The nanobody covers two neighbouring surfaces of its target, a DUF2470 domain-containing protein from Microbacteriaceae. One is a helical stretch where glycines and alanines leave the backbone accessible, with acidic side chains nearby. The other is a patch of strands bearing valines and threonines.

Target sequence: MSHRFDDAARAGVLGHMNGDHAEDNLLITRAHAPSDVEPADIVGAVMTDLDGDTGTWVATLVGGREVEVFVAWPGAPISERPHLRREIVALYDESCRRLGIEPRPHD

Starting nanobody: EVQLVESGGGLVQPGGSLTLSCAASGSISDMSMLAWYRQAPGKKRELVAGIFRNGTIAYMDSVKGRFTISRDNAKNSVYLQMNSLRAEDTAVYYCAALRLSGGVSYYWGQGTLVTVSS

This is the structural model for those sequences.
Amino acid sequence: MSHRFDDAARAGVLGHMNGDHAEDNLLITRAHAPSDVEPADIVGAVMTDLDGDTGTWVATLVGGREVEVFVAWPGAPISERPHLRREIVALYDESCRRLGIEPRPHD
Amino acid sequence: EVQLVESGGGLVQPGGSLTLSCAASGSISDMSMLAWYRQAPGKKRELVAGIFRNGTIAYMDSVKGRFTISRDNAKNSVYLQMNSLRAEDTAVYYCAALRLSGGVSYYWGQGTLVTVSS
């Protein structure tokens, strides 16, 4: 059973990723696009959920179609709140690597 | 561009109700997310509720069952119905919108204060 984080942790990650980092959501969903979706067709994404195993995004395609993208944390499973930031950073960095993009500094 | 203006905040007793409104200066029908965030003194801003264009609605766990987000595209408005209010709901509430068609565009309101106190 995947670990369920408390309200503050969930709201913090969802709010942060959607409020300030929609561009990161785009990179993550392009790097992990479903096999029937061309990464370049994804024009944006919002994060909708998370637990100790995965993050969940809804990606918007050209033309307005939406698809769910489920992405395992690089260090899954996790159960501690500080691990969420670590995994978000790791996932962002891995996504940049897959796409050939220079990641931004994390400090 | 779109401007968002919140209203409906105020002082309310624990157990009470408020309806927050967010009026947009333009169409909200193509927004990929419409949301309410809140920020309590000394805390980071946090997501309270969101409506996604695919029809999904998300709530933070502590408000689920007590708060309802809704929209009226004809009035370019977003609402937050808050019931069974608790002291911990005291915060400035912000309306937010994210448009993903034609690139990434964020829109934020200036906030409306909700105080829950005896």
């Amino acid at each position: 059973m995947s670990h369920r984080f408390d309200d503050a942790a969930r709201a913090g990650v969802l709010g942060h990723m959607n409020g300030d980092h929609a561009e990161d959501n785009l990179l993550i969903t392009r790097a992990h696009a479903p096999s029937d979706v061309e990464p370049a067709d994804i024009v944006g994404a919002v994060m909708t959920d998370l637990d100790g195993d995965t993050g969940t995004w809804v990606a918007t395609l050209v033309g307005g179609r939406e698809v769910e993208v489920f992405v395992a944390w690089p260090g899954a499973p996790i159960s501690e709140r500080p691990h969420l930031r670590r995994e978000i950073v790791a996932l962002y960095d891995e996504s940049c690597r897959r796409l050939g993009i220079e990641p931004r500094p994390h400090d | 561009e779109v401007q968002l203006v919140e209203s409906g905040g105020g002082l309310v007793q624990p157990g009470g109700s408020l309806t927050l409104s967010c009026a947009a200066s333009g169409s909200i029908s193509d927004m990929s997310m419409l949301a309410w965030y809140r920020q309590a003194p000394g805390k980071k801003r946090e997501l309270v509720a969101g409506i996604f264009r695919n029809g999904t609605i998300a709530y933070m766990d502590s408000v689920k069952g007590r708060f309802t987000i809704s929209r009226d595209n004809a009035k370019n408005s977003v609402y937050l119905q808050m019931n069974s209010l608790r002291a911990e709901d005291t915060a400035v509430y912000y309306c937010a919108a994210l448009r993903l068609s034609g690139g990434v565009s964020y829109y934020w309101g200036q906030g409306t204060l909700v105080t829950v106190s005896s």

Numbering is sequential along each chain and follows no antibody scheme. All structures and binding effects here are model predictions, so experiments might show something different.

At the start, the binder's framework lies against the helical stretch, with its Tyr37 hydrogen bonding to the backbone of target Gly15 and Gly19 and its Arg45 forming a salt bridge with target Asp20. CDR2 meets the strands, and CDR3 spans both surfaces. Each mutant is made from the parent, the best design so far, and compared with it.

## Y106A

Y106A, in CDR3, is a poorer predicted binder and is not kept. The parent's Tyr106 lies over target Gly19, Asp20 and Ala22 and hydrogen bonds to the backbone of His21 and Ala22. The mutant has no reliable pose, but a lone methyl group plausibly covers too little of this surface.

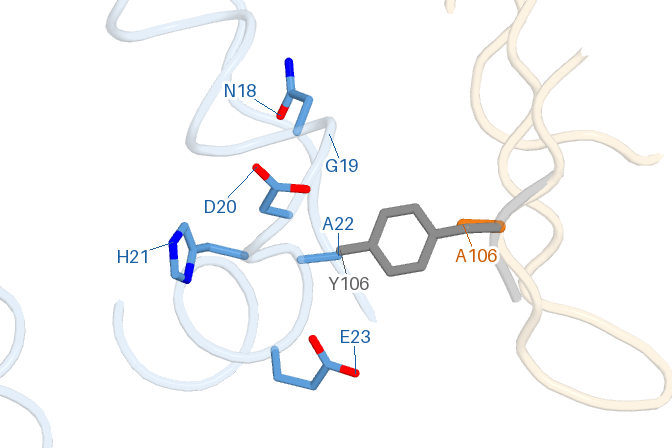
Y106A laid onto the parent's pose near target Gly19 and Ala22, with the old side chain gray, the new one orange and target residues blue. Dashes in these pictures mark polar contacts in a single prediction; only those that persist from model to model count as bonds in the text.

## N54Y and Y59V

With N54Y and Y59V together in CDR2, computed binding goes down sharply. In the parent, Asn54 touches target Val58, while Tyr59 has no consistent partner on the target. The mutant cannot be placed with confidence. A bulky ring might crowd the strands, or valine might support the loop less well, but the effects cannot be separated.

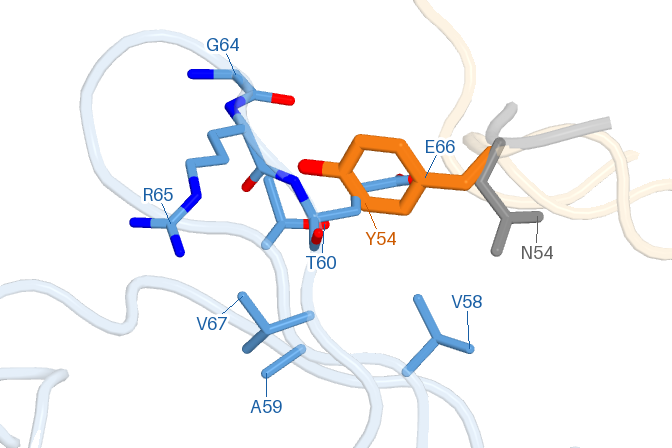
N54Y laid onto the parent's pose near target Val58, Thr60 and Glu66.

## F52V and N54Y

The CDR2 pair F52V and N54Y comes out behind in the prediction. The parent's Phe52 rests on target Val46 and Thr48 and its Asn54 on target Val58, whereas the mutant's placement is uncertain. Tyr54 now appears in two poorer mutants, which makes it suspect, though neither isolates it.

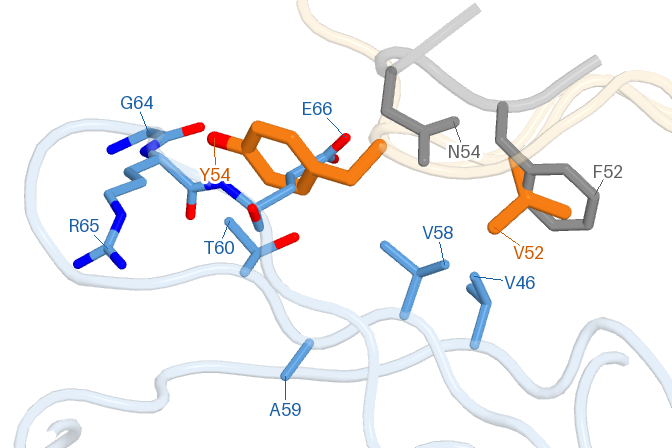
F52V and N54Y laid onto the parent's pose near target Val46, Val58 and Glu66.

## L100T

L100T, in CDR3, is a better predicted binder and becomes the parent. Like leucine, Thr100 sits against target Gly44 and Ala45, but it also hydrogen bonds to target Thr60. A small side chain with a hydroxyl seems to suit this partly polar patch. Elsewhere, binder Ser32 meets target Val46 and binder Asn54 touches and hydrogen bonds to target Thr48, while binder Tyr106 loses contact with target Asp20.

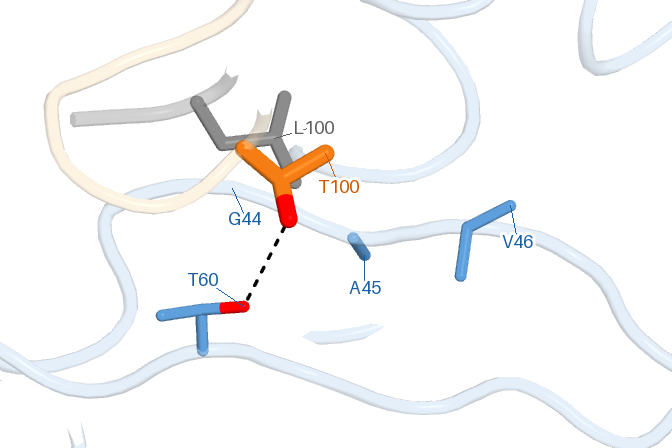
L100T beside target Gly44, Ala45 and Thr60.

## T100I and G103Y

Combining T100I and G103Y in CDR3 is predicted to be very damaging, and no dependable pose emerges. Isoleucine lacks the hydroxyl that bonds to target Thr60. Binder Gly103 makes a backbone hydrogen bond with the backbone of target Val43, which may require a loop shape that tyrosine adopts less easily. Either mutation could be responsible.

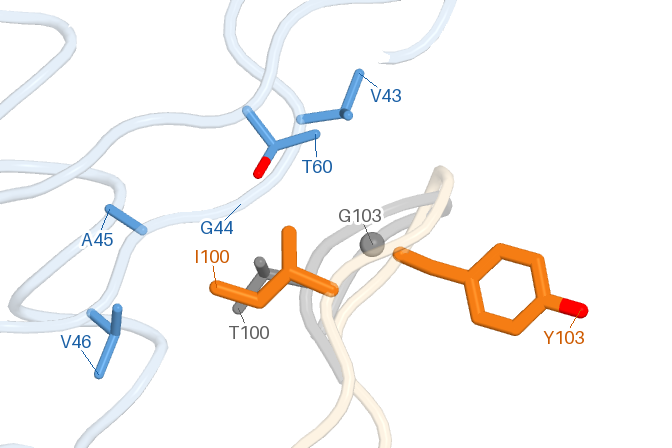
T100I and G103Y near target Val43, Gly44 and Thr60.

## V104L

Computed binding goes up with V104L in CDR3, and the mutation is carried forward. Val104 touches only target Ala22, while Leu104 also reaches Glu23, Leu26 and Gly44. The longer aliphatic chain appears to span the space between helix and strand, burying more surface. Binder Phe52 also gains contact with target Asn18.

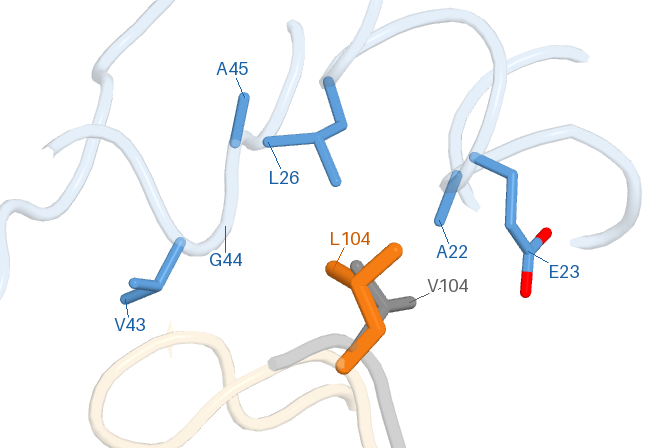
V104L among target Ala22, Glu23, Leu26 and Gly44.

## T56F

T56F, in CDR2, comes out far behind in the prediction. The parent's Thr56 only grazes target Arg10 and Thr48, and the mutant has no well-defined position on the target. Such light contacts do not explain so large a drop, although there may be too little room for a phenyl ring.

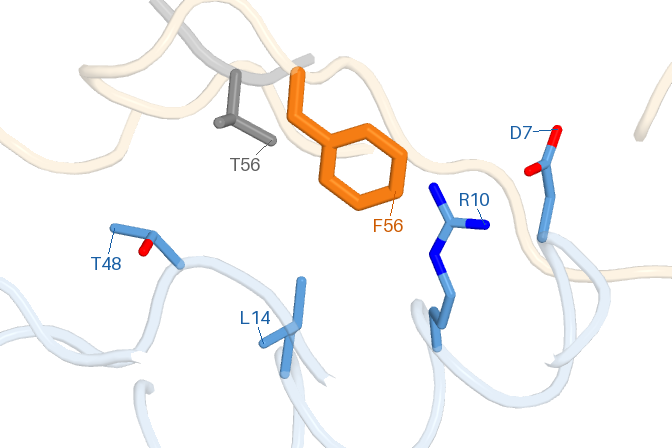
T56F near target Arg10, Leu14 and Thr48.

## M31F and Y106F

The mutant carrying M31F in CDR1 and Y106F in CDR3 is a much poorer predicted binder. The parent's Met31 makes no lasting target contact. Its Tyr106 covers target Gly19 and Ala22 and hydrogen bonds to Glu23 and the Ala22 backbone. With two changes and an uncertain pose, this mutant alone cannot assign the loss.

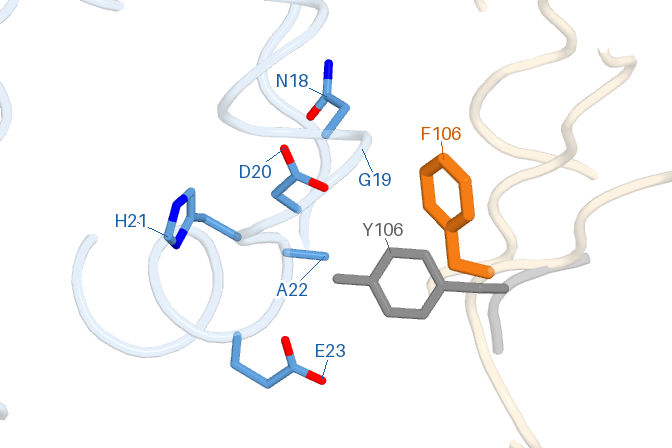
Y106F from the double mutant, laid onto the parent's pose near target Gly19, Ala22 and Glu23.

## Y106F

Y106F alone also sends computed binding far down, so the previous loss does not require M31F. Again the binder cannot be placed reliably. Phenylalanine keeps the ring but lacks the hydroxyl that can bond to target Glu23 and the Ala22 backbone. One reading is that a large ring fits poorly beside these polar groups unless it can hydrogen bond to them.

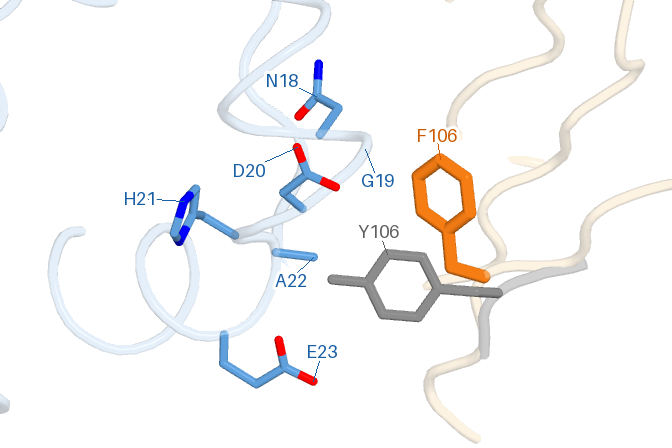
Y106F laid onto the parent's pose near target Gly19, Ala22 and Glu23.

## M33Y and A58L

M33Y in CDR1 with A58L in CDR2 comes out far ahead in the prediction, and both pass into the parent. Tyr33 retains methionine's contact with target Asn18 and extends to Val46. Ala58 only brushes target Arg10 and Leu14, whereas Leu58 settles against Ala11 and Leu14. Both larger side chains plausibly fill space over nonpolar surface, and neither can take the credit alone.

Nearby, binder Phe52 shifts from target Leu14 and Asn18 to Val46 and Thr48, and binder Asn54 no longer rests against Thr48.

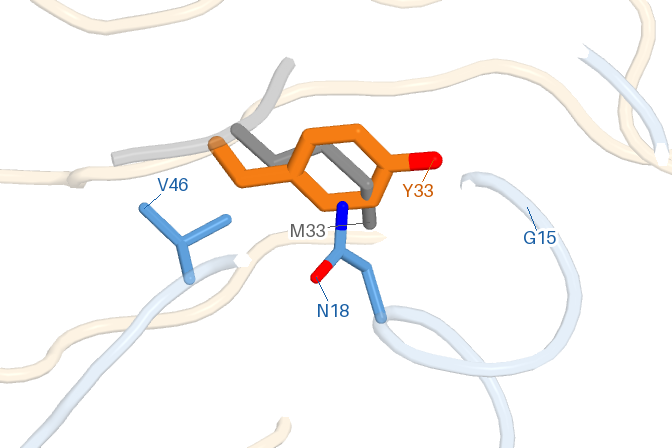
M33Y beside target Gly15, Asn18 and Val46.

## Y106I

Y106I, in CDR3, is predicted to be advantageous and is kept. Tyr106 covers target Gly19 and Ala22 and bonds to the backbone of His21 and Ala22, while Ile106 touches only Gly19. Binder Leu98 also loses target Ala22, so the contacts do not explain the gain. Hydrogen bonds from this position are evidently dispensable in this parent. Perhaps isoleucine covers Gly19 better than alanine without pushing a ring toward polar groups, though alanine and phenylalanine are assessed in earlier parents.

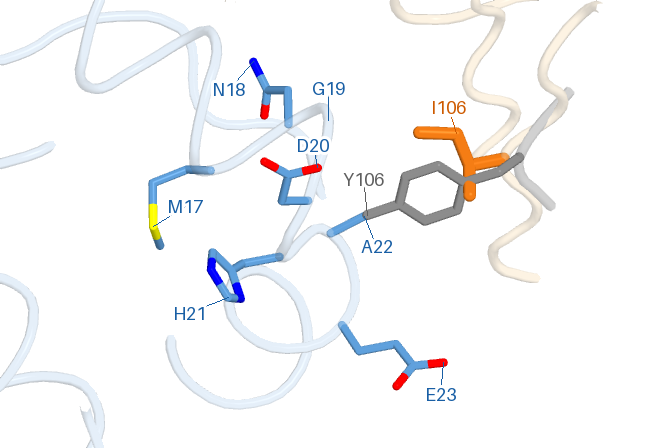
Y106I near target Gly19, His21 and Ala22.

## Y33M and L58F

Computed binding drops steeply with Y33M in CDR1 and L58F in CDR2. Met33 keeps target Asn18 but gives up Val46. Phe58 holds leucine's contacts with target Ala11 and Leu14 and adds Arg10.

Elsewhere, binder Asp61 comes against the like-charged target Asp7, binder Tyr37 stops resting on target Gly19, and binder Leu104 loses its backbone hydrogen bond to target Val43. This suggests a shift in how the whole binder sits, to which either mutation could contribute.

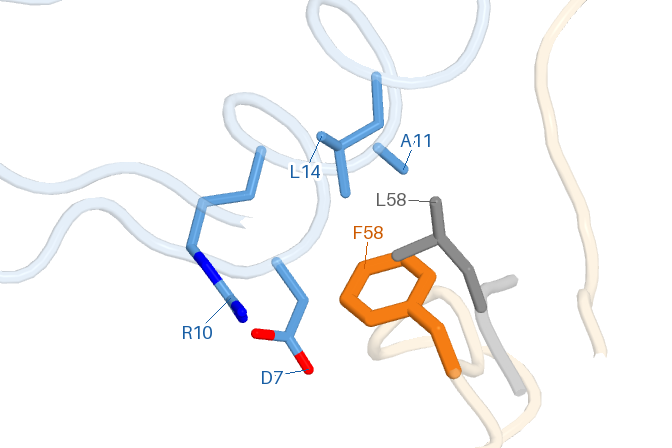
L58F near target Asp7, Arg10, Ala11 and Leu14.

## F52D

F52D, in CDR2, makes a far poorer predicted binder. The parent's ring lies across target Val46 and Thr48, and the mutant finds no convincing pose. Aspartate probably both removes nonpolar contact and brings a charge to a place where shedding its water is costly.

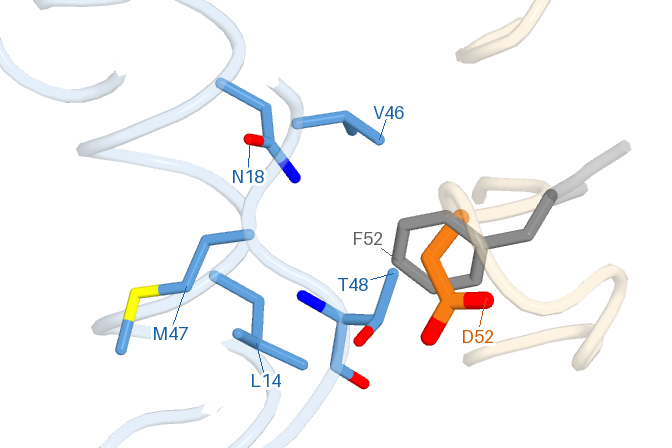
F52D laid onto the parent's pose near target Val46, Met47 and Thr48.

## F52L and L58F

Together, F52L and L58F in CDR2 are predicted to be highly damaging. The pair removes a ring from target Val46 and Thr48 and adds one where the parent's leucine meets target Ala11 and Leu14. The new contacts are uncertain. Since both positions remain hydrophobic, shape is the likelier problem.

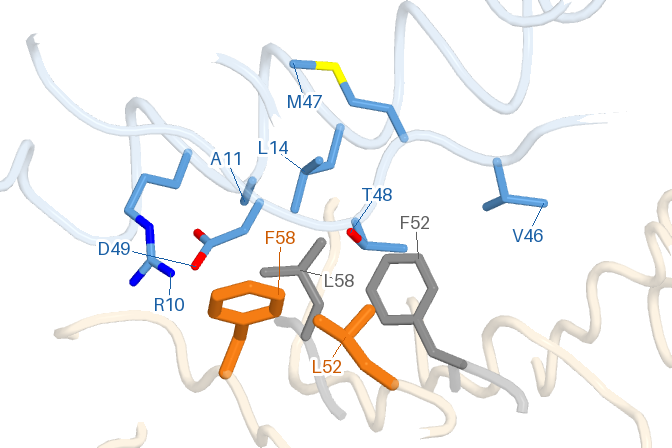
F52L and L58F near target Ala11, Leu14, Val46 and Thr48.

## F52T

F52T falls far behind the parent in the prediction. Thr52 loses the ring's hold on target Val46 and Thr48 and only skims Met47. Binder Leu98 regains target Ala22, which does not compensate. Threonine is uncharged, so the result suggests that this CDR2 position also needs nonpolar reach.

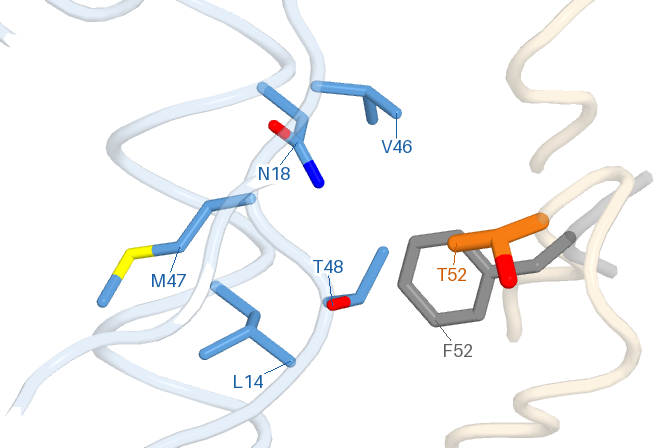
F52T near target Val46, Met47 and Thr48.

## F52L

F52L alone is predicted to be tolerated, ranking about level with the parent, which keeps Phe52. Leu52 stays against target Thr48 but loses Val46. A sizeable hydrophobic side chain therefore seems sufficient, even without a ring. This also points to L58F, alone or through the combination, as the source of the loss in the F52L and L58F mutant.

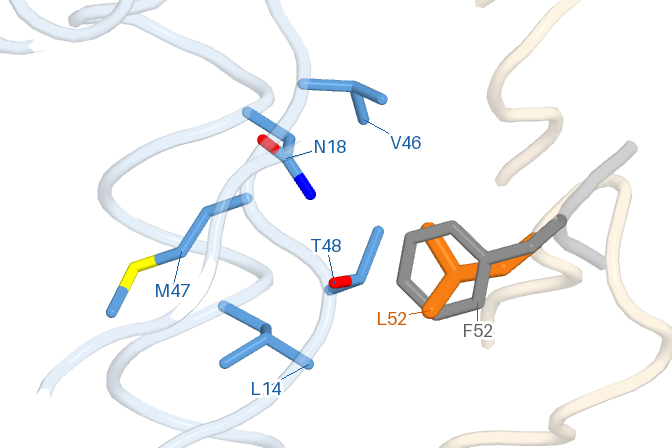
F52L near target Val46 and Thr48.

## Y59L

Computed binding is essentially unchanged by Y59L in CDR2, and the parent stays as it is. Tyrosine and leucine both make only glancing contact with target Asp7 and Ala11, consistent with a side chain that adds little directly to the interface.

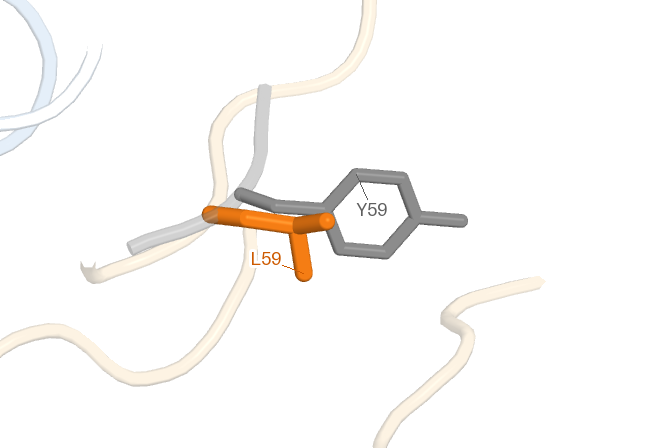
Y59L, with no target residue close enough to be drawn.

## L58H

L58H, in CDR2, is a much poorer predicted binder and is set aside. The parent's Leu58 fits against target Ala11 and Leu14, while the mutant has no trustworthy pose. Histidine's flat, polar ring is probably a poor match for this small aliphatic patch.

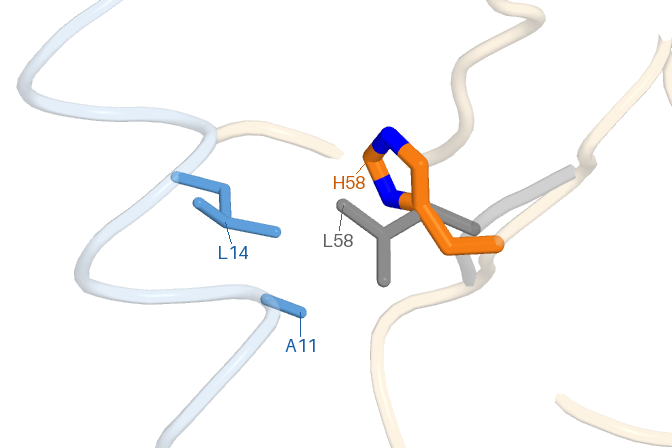
L58H laid onto the parent's pose beside target Ala11 and Leu14.

## The resulting design

The best design in the series carries M33Y, A58L, L100T, V104L and Y106I. It is a far better predicted binder than the start, and its interface is modelled with confidence.

Final nanobody: EVQLVESGGGLVQPGGSLTLSCAASGSISDMSYLAWYRQAPGKKRELVAGIFRNGTILYMDSVKGRFTISRDNAKNSVYLQMNSLRAEDTAVYYCAALRTSGGLSIYWGQGTLVTVSS

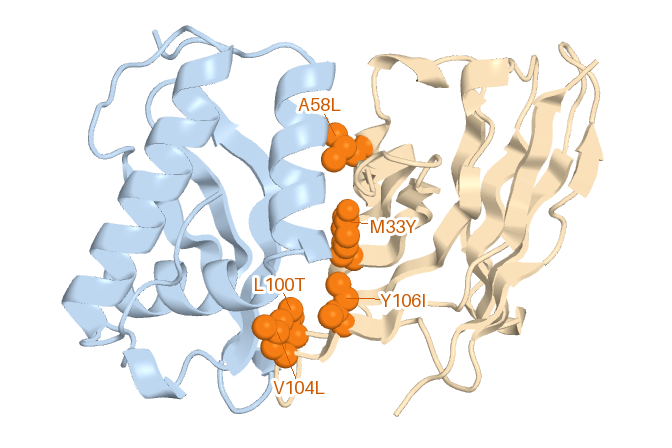
The whole final complex, with the target pale blue, the binder pale orange and side chains that differ from the start as orange spheres.

The predictions favor closely fitted, mostly nonpolar side chains over this target's helical and strand surfaces. On the binder, that means phenylalanine or leucine at 52 against target Thr48, and the pairing of Tyr33, across target Asn18 and Val46, with Leu58, on target Ala11 and Leu14. In CDR3 they favor a small hydrogen-bonding threonine at 100 beside target Thr60, leucine at 104 reaching from helix to strand, and isoleucine at 106 over target Gly19.

Polar contacts accompany these in the model, though no mutant tests them. Binder Tyr37 bonds to the backbone of target Gly15 and Gly19, and binder Arg45, Arg53 and Lys64 form salt bridges with target Asp20, Glu66 and Asp7, respectively.

The predictions disfavor short polar or charged residues at binder position 52, histidine and probably phenylalanine at 58, phenylalanine at 56, and alanine or phenylalanine at 106. Tyrosine at 54 or 103 is suspect, but appears only alongside other mutations. Overall, the modelled surface rewards a matching shape more consistently than added bulk or a longer list of contacts.